Biochemist: A methionine on a helix of the target, a YfiR family protein from Betaproteobacteria, lies against two phenylalanines of our 69-residue minibinder.

The target sequence is: MVSFRSSLSRKACAIALLALYLAGAPATASAQPRASEPALKAAIIVNMLMFVDWPQYPGLISNQLRICYLDSSPVAEALNEANGKSIRNKTVQVQKKSIDTLRSCNAIYLSSADQPLLPEVLALVRDQPVLLVSDSPAYLQQGTMLNLDVAAGRIVFDFDLRAARQAKLQVSSKALRLARRIIE

The starting binder is: DDEFEEAFEFFKGFRKTVPSEKSKRAFEDLLSQLRELKKSGASIEDVFGFGFKFFLDFADEEFEEARRQ

The predicted pose of the binder on its target:
């Protein structure tokens, strides 16, 4: 009687080698440092300035693009990295201000901590060509123009074009196309 | 021209906001693509639009990688 010694051992070896081959596949998870959310928000804010045209206005310095902020915040600190950059032949200047010294600004960044001051800021810049920027949902439709948000793990922005036009700011359609929402 | 070189130096100045090796490579590809846009005759506004879109897409990529880990 010839034994039923099939080639099962060869098939079992092939299955085991295949399983070892699949189990040995390296998971290449790399722990990489990431750009901080404040740094990305600051970069987006400064990029937006490339698309804004300020009219001639007596309170604005012609060779400067001045970004003002009130409260110290991670985004405001990240904006300081833009100091000295050239935008359309203007030198960027980022300056901390108080409500008493808030003048000669091309843009004002407002953090969530500044929300109680929004009415005073609006009164101070009324009818002036000042871009009001925020990254808090609390500012939506309250008079700020560029409003950054984090939605579904993404940085997005809304733009109040109606408010910007009332301030005599011209804004390029190339930037507006990238907005999540435009208020017209 | 001077407007393009200003735009190029502006975007180049954000190199330090891109910390990972993968992100640095994507950023260098951006800078190379800006030069190709100039060669193709794209307007300065189109060059700026391309760079702005990079930062929005870059933020999306950073957040997606964090979610996977």

Structural biologist: That is target M50, met by binder helices 1 and 3. Every structure and outcome here is computed, with no experimental confirmation.

Biochemist: Binder L56, in helix 3, rests on target I44, F157 and L178. Is the L56Y variant predicted to bind less well than the start?

Structural biologist: Yes, less well, and it finds no reliable pose. Tyrosine is probably too bulky and polar for that hydrophobic patch.

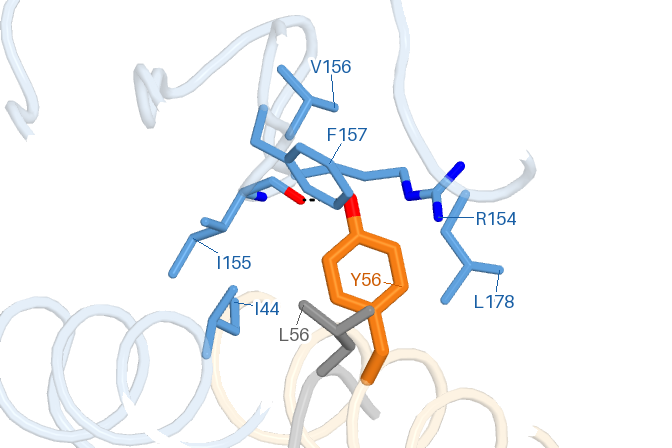
L56Y beside target I44, F157 and L178, with the old side chain gray, the new orange and target residues blue. In every panel, a dashed line is a polar contact in that particular model; the description keeps to bonds found in a majority of the models.

Biochemist: Consider E6V in helix 1, where the glutamate hydrogen-bonds to target S86 and the N89 backbone. Does it raise, lower or preserve predicted binding?

Structural biologist: It lowers it. The pose shifts and valine touches only S86, presumably missing those hydrogen bonds.

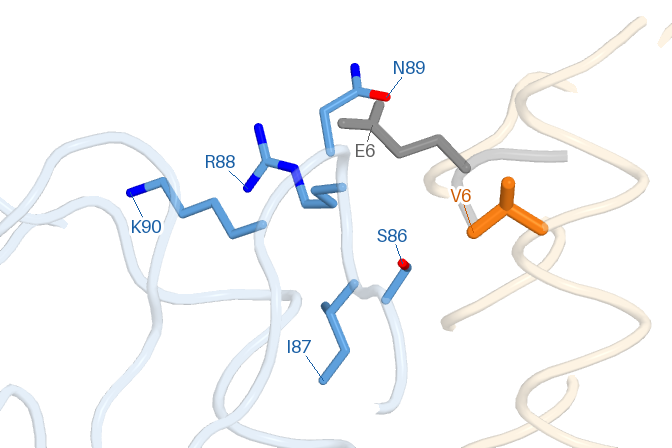
E6V near target S86, R88 and N89.

Biochemist: Binder G51, in helix 3, grazes target N47. Would I regret ordering G51L?

Structural biologist: Probably; predicted binding worsens, with no dependable pose. There may be no room for leucine.

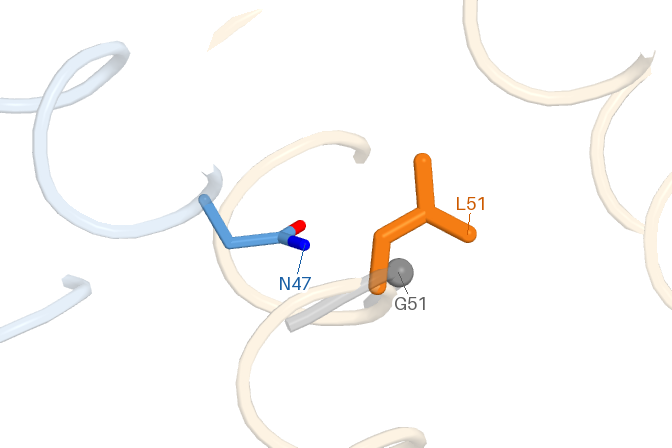
G51L near target N47.

Biochemist: Binder F52 nestles among target I44, N47, M48, F51, F157, A175 and L178. After F52N, does the modelled binder attach better?

Structural biologist: No, less well, and its placement becomes uncertain. Small, polar asparagine likely leaves this greasy pocket underfilled.

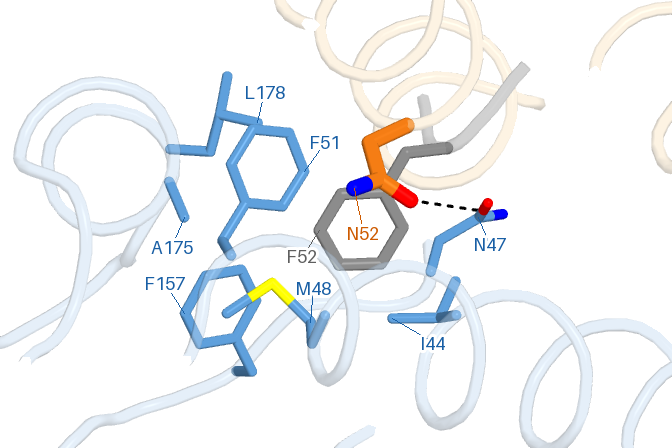
F52N among target I44, M48, F51 and F157.

Biochemist: Binder E45, in helix 3, hydrogen-bonds to target S172 and leans on K174. Does E45R improve predicted binding?

Structural biologist: No, it is far worse, with no convincing pose. A positive charge beside K174 is plausibly repelled.

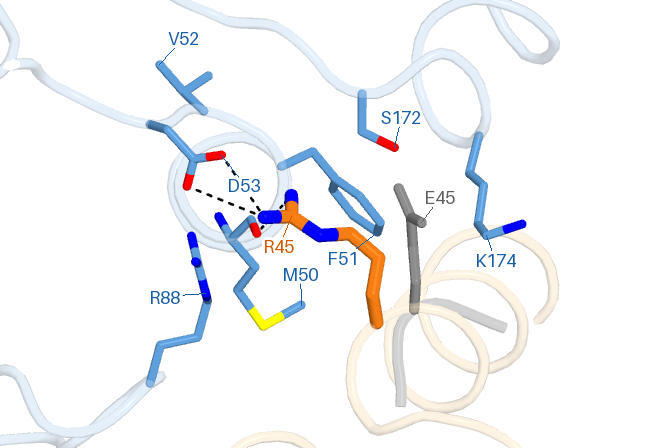
E45R near target S172 and K174.

Biochemist: Binder E62, late in helix 3, only brushes target R34 and A35. Is the E62D variant predicted to bind less well?

Structural biologist: No, better, so it becomes the working design. The pose shifts, and aspartate meets target E37, hydrogen-bonding to its backbone. The shorter acid may fit more neatly, though contacts change elsewhere too.

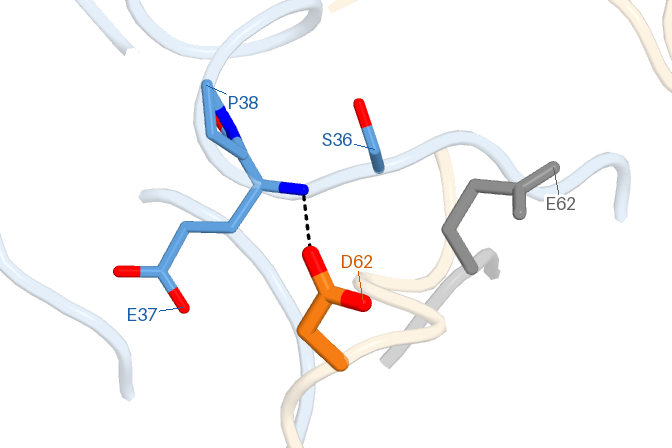
E62D near target S36, E37 and P38.

Biochemist: Consider F50Y, where the binder's ring skims target L17 and Y21. What happens to predicted binding?

Structural biologist: It is about the same, so F50 stays. Tyrosine makes no consistent target contact, suggesting a peripheral position.

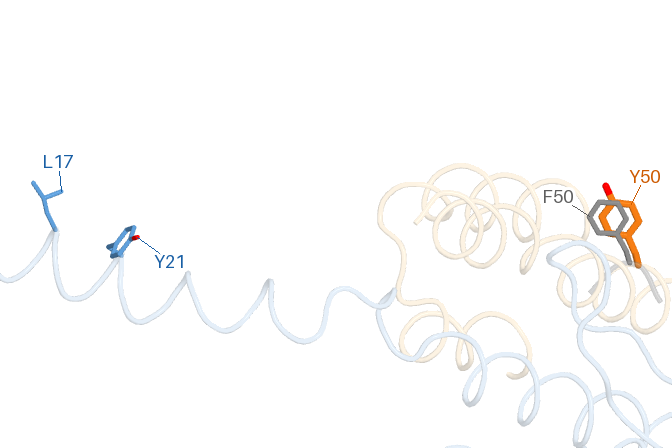
F50Y with target L17 and Y21.

Biochemist: Binder E6 now hydrogen-bonds to the backbone of target R88 and N89. Would I regret ordering E6I?

Structural biologist: Probably; predicted binding is far worse, without a trustworthy pose. Like valine, isoleucine has no side-chain group to accept those bonds, which may explain both losses.

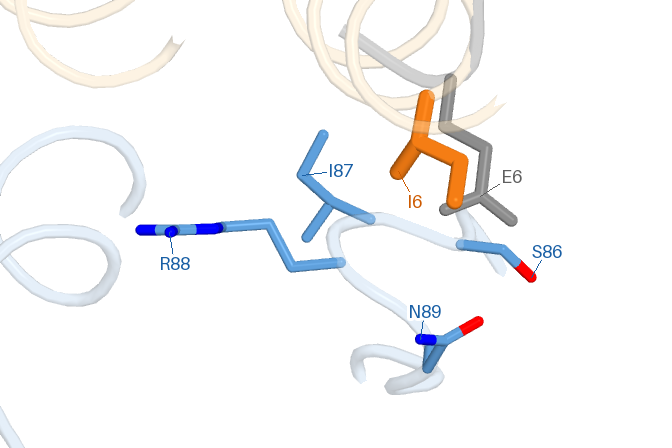
E6I near target R88 and N89.

Biochemist: Binder D62 holds the backbone of target E37. After D62N, does the modelled binder attach better?

Structural biologist: No, probably less well, though that is uncertain. Asparagine keeps no stable contact, hinting that charge matters here as well as length.

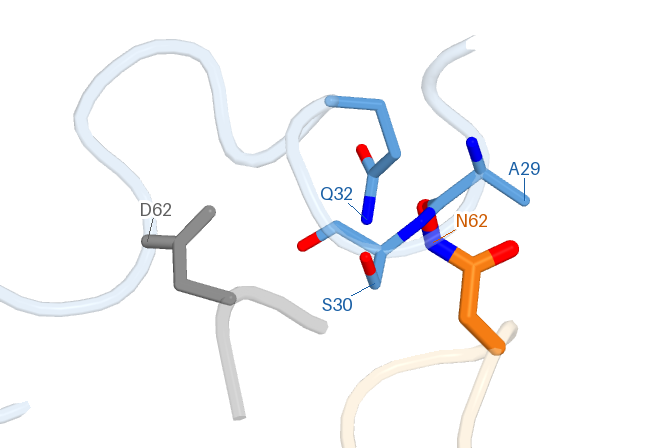
D62N with target A29, S30 and Q32.

Biochemist: Binder F48, in helix 3, lies against target M50, F51, I87 and R88. Does F48K improve predicted binding?

Structural biologist: Yes, and it joins D62 in the working design. Lysine still reaches M50 and F51, likely through its hydrocarbon stem, but brings like charge near R88, so local contacts don't explain the gain. Elsewhere, binder E6 regains its bond to target S86, and binder F11 meets M50.

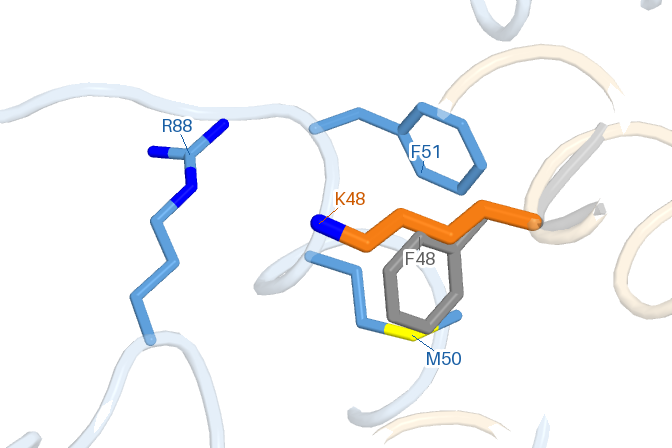
F48K beside target M50, F51 and R88.

Biochemist: Binder F14, in helix 1, covers target A43, V46 and K85. Is the F14Q variant predicted to bind less well?

Structural biologist: No, about as well, and F14 stays. The pose shifts and glutamine hydrogen-bonds to target N47, perhaps offsetting the lost packing.

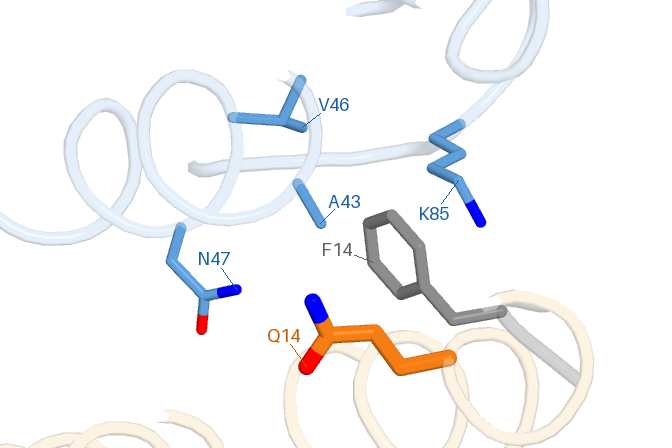
F14Q near target A43, V46, N47 and K85.

Biochemist: Consider F10L, one turn earlier, where the ring spans target V46, N47, M50, K85 and I87. Which way does predicted binding move?

Structural biologist: Down. Leucine keeps M50, K85 and I87 but loses V46 and N47, so it seems too small.

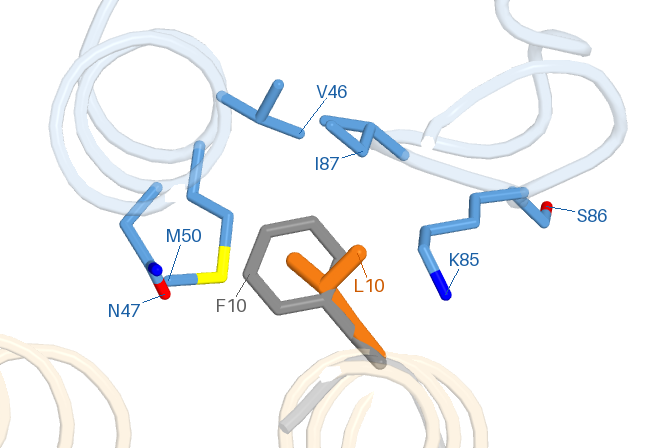
F10L among target V46, N47, M50 and I87.

Biochemist: Would I regret ordering F10A, replacing that same ring?

Structural biologist: Probably; predicted binding is far worse. The pose moves, and alanine scarcely reaches target M50 and S86. The penalty appears to grow as the side chain shrinks.

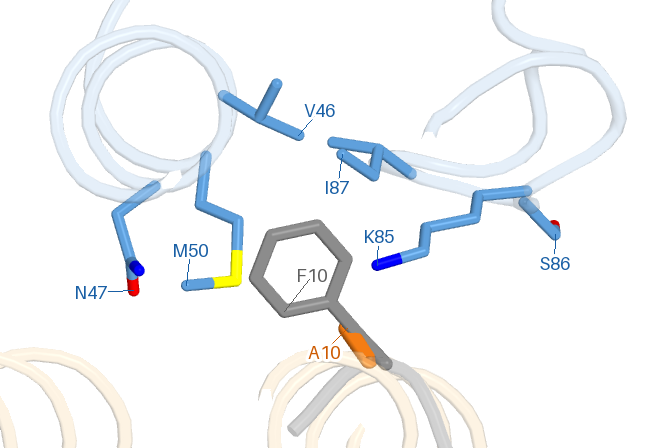
F10A near target M50, S86 and I87.

Biochemist: Binder D60, in helix 3, now only grazes target G153 and R154. After D60N, does the modelled binder attach better?

Structural biologist: Yes, and the working design takes it. In a shifted pose, asparagine settles against target R154 and I155 and hydrogen-bonds to the I155 backbone, while binder E64 forms a salt bridge with R154. An amide can donate a hydrogen bond where aspartate cannot, which may help.

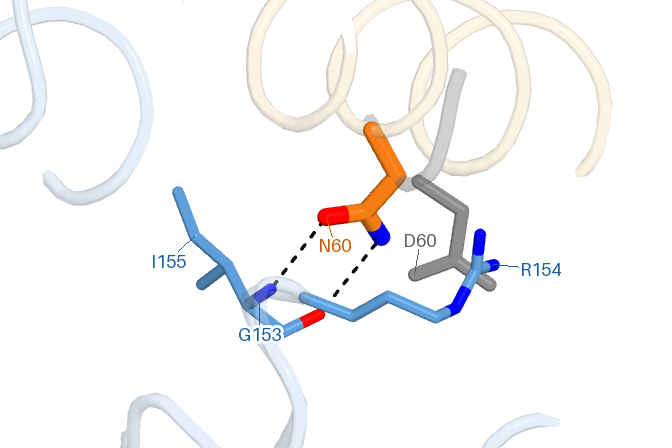
D60N beside target G153, R154 and I155.

Biochemist: Binder V18, in the loop after helix 1, lightly touches target A35 and L40. Does V18P improve predicted binding?

Structural biologist: No, it is worse. Proline contacts A35, but binder F14 loses target N47 and binder T17 loses target A39. Its rigid backbone may disturb the helix end.

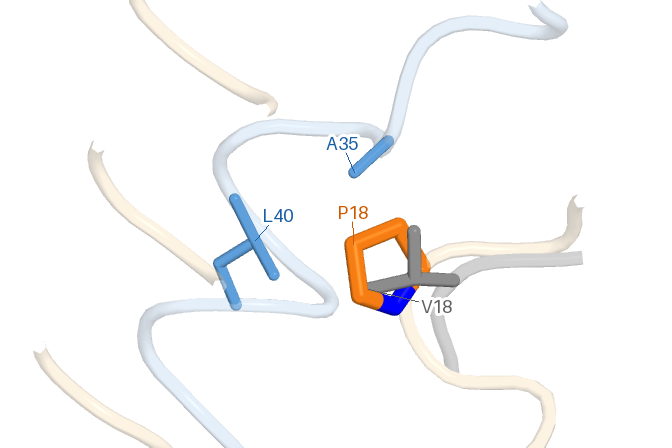
V18P near target A35 and L40.

Biochemist: Binder F14 currently touches target A43, V46, N47 and K85. Is the F14E variant predicted to bind less well?

Structural biologist: No, about as well, so F14 remains. Like glutamine, glutamate hydrogen-bonds to N47, again suggesting that a polar bond can substitute for packing here.

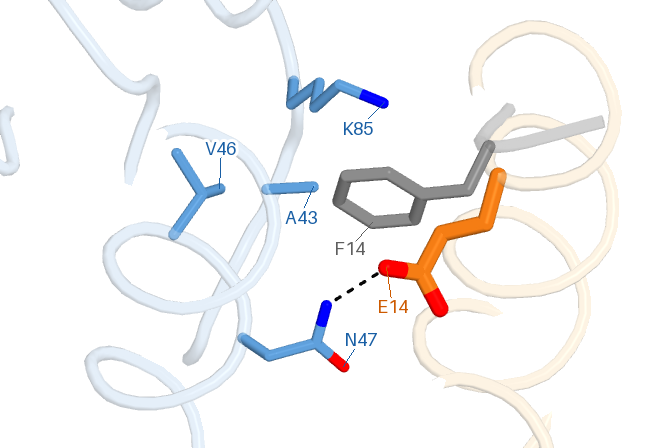
F14E near target A43, V46, N47 and K85.

Biochemist: Consider F11R in helix 1, where the ring rests on target M50. Does it raise, lower or preserve predicted binding?

Structural biologist: It lowers it sharply. Arginine hydrogen-bonds to target N47, but that apparently cannot repay trading a nonpolar contact for a charged group.

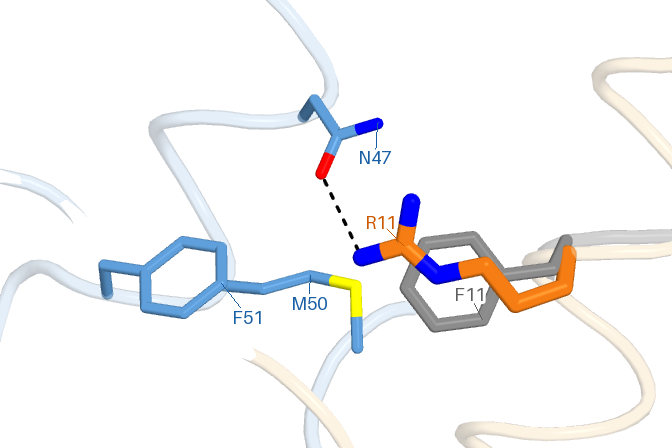
F11R near target N47, M50 and F51.

Biochemist: Binder G49, in helix 3, hardly meets target F51 and K174. Would I regret ordering G49A?

Structural biologist: Not really; predicted binding is about unchanged, and G49 stays. Alanine touches K174 while binder E45 loses its bond to target S172, possibly an even trade.

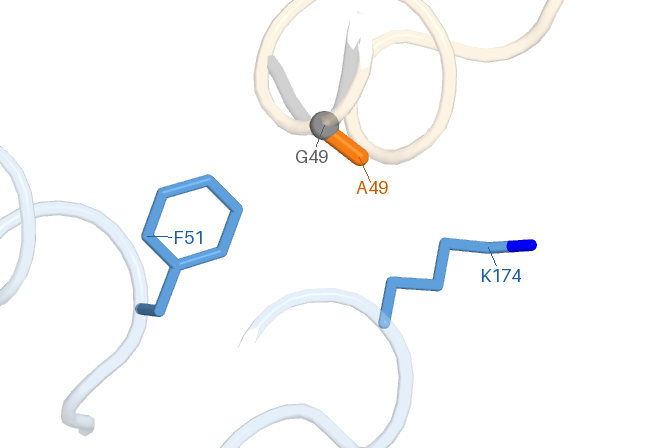
G49A near target F51 and K174.

Biochemist: Which design comes out best?

Structural biologist: The one carrying the mutations E62D, F48K and D60N. It is predicted to bind far better than the start, with a confidently modelled interface in which binder D62 now forms a salt bridge with target R34.

Its sequence is: DDEFEEAFEFFKGFRKTVPSEKSKRAFEDLLSQLRELKKSGASIEDVKGFGFKFFLDFANEDFEEARRQ

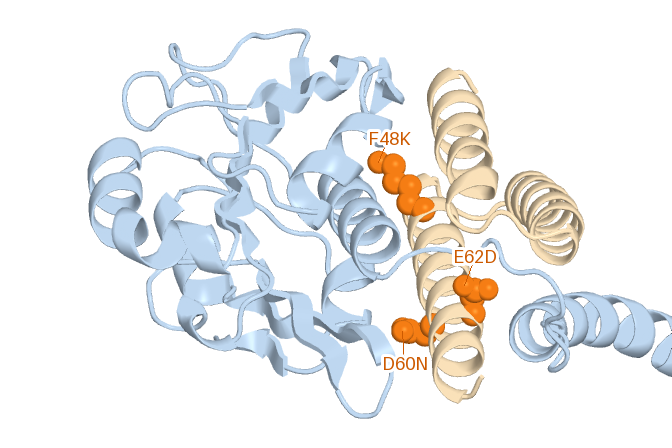
The final complex, with the target pale blue, the binder pale orange and side chains that differ from the start as orange spheres.

Biochemist: So what does this target want from a binder?

Structural biologist: The predictions favor a hydrophobic center: binder F10 across target V46, M50 and I87, binder F11 on M50, binder F52 in the pocket lined by target I44, F51 and F157, and binder L56 on I44. Around it they favor polar partners: binder E6 for the target's S86 to N89 stretch, binder E45 near target S172 and K174, an amide at binder position 60 for the target's I155 backbone, and a short acid at 62.

On the binder, lysine is preferred to phenylalanine at 48, position 14 accepts glutamine or glutamate, and 49 and 50 tolerate small changes. The predictions argue against shrinking F10 or F52, enlarging G51 or L56, putting branched hydrophobic residues at 6, proline at 18, or arginine at 11 or 45.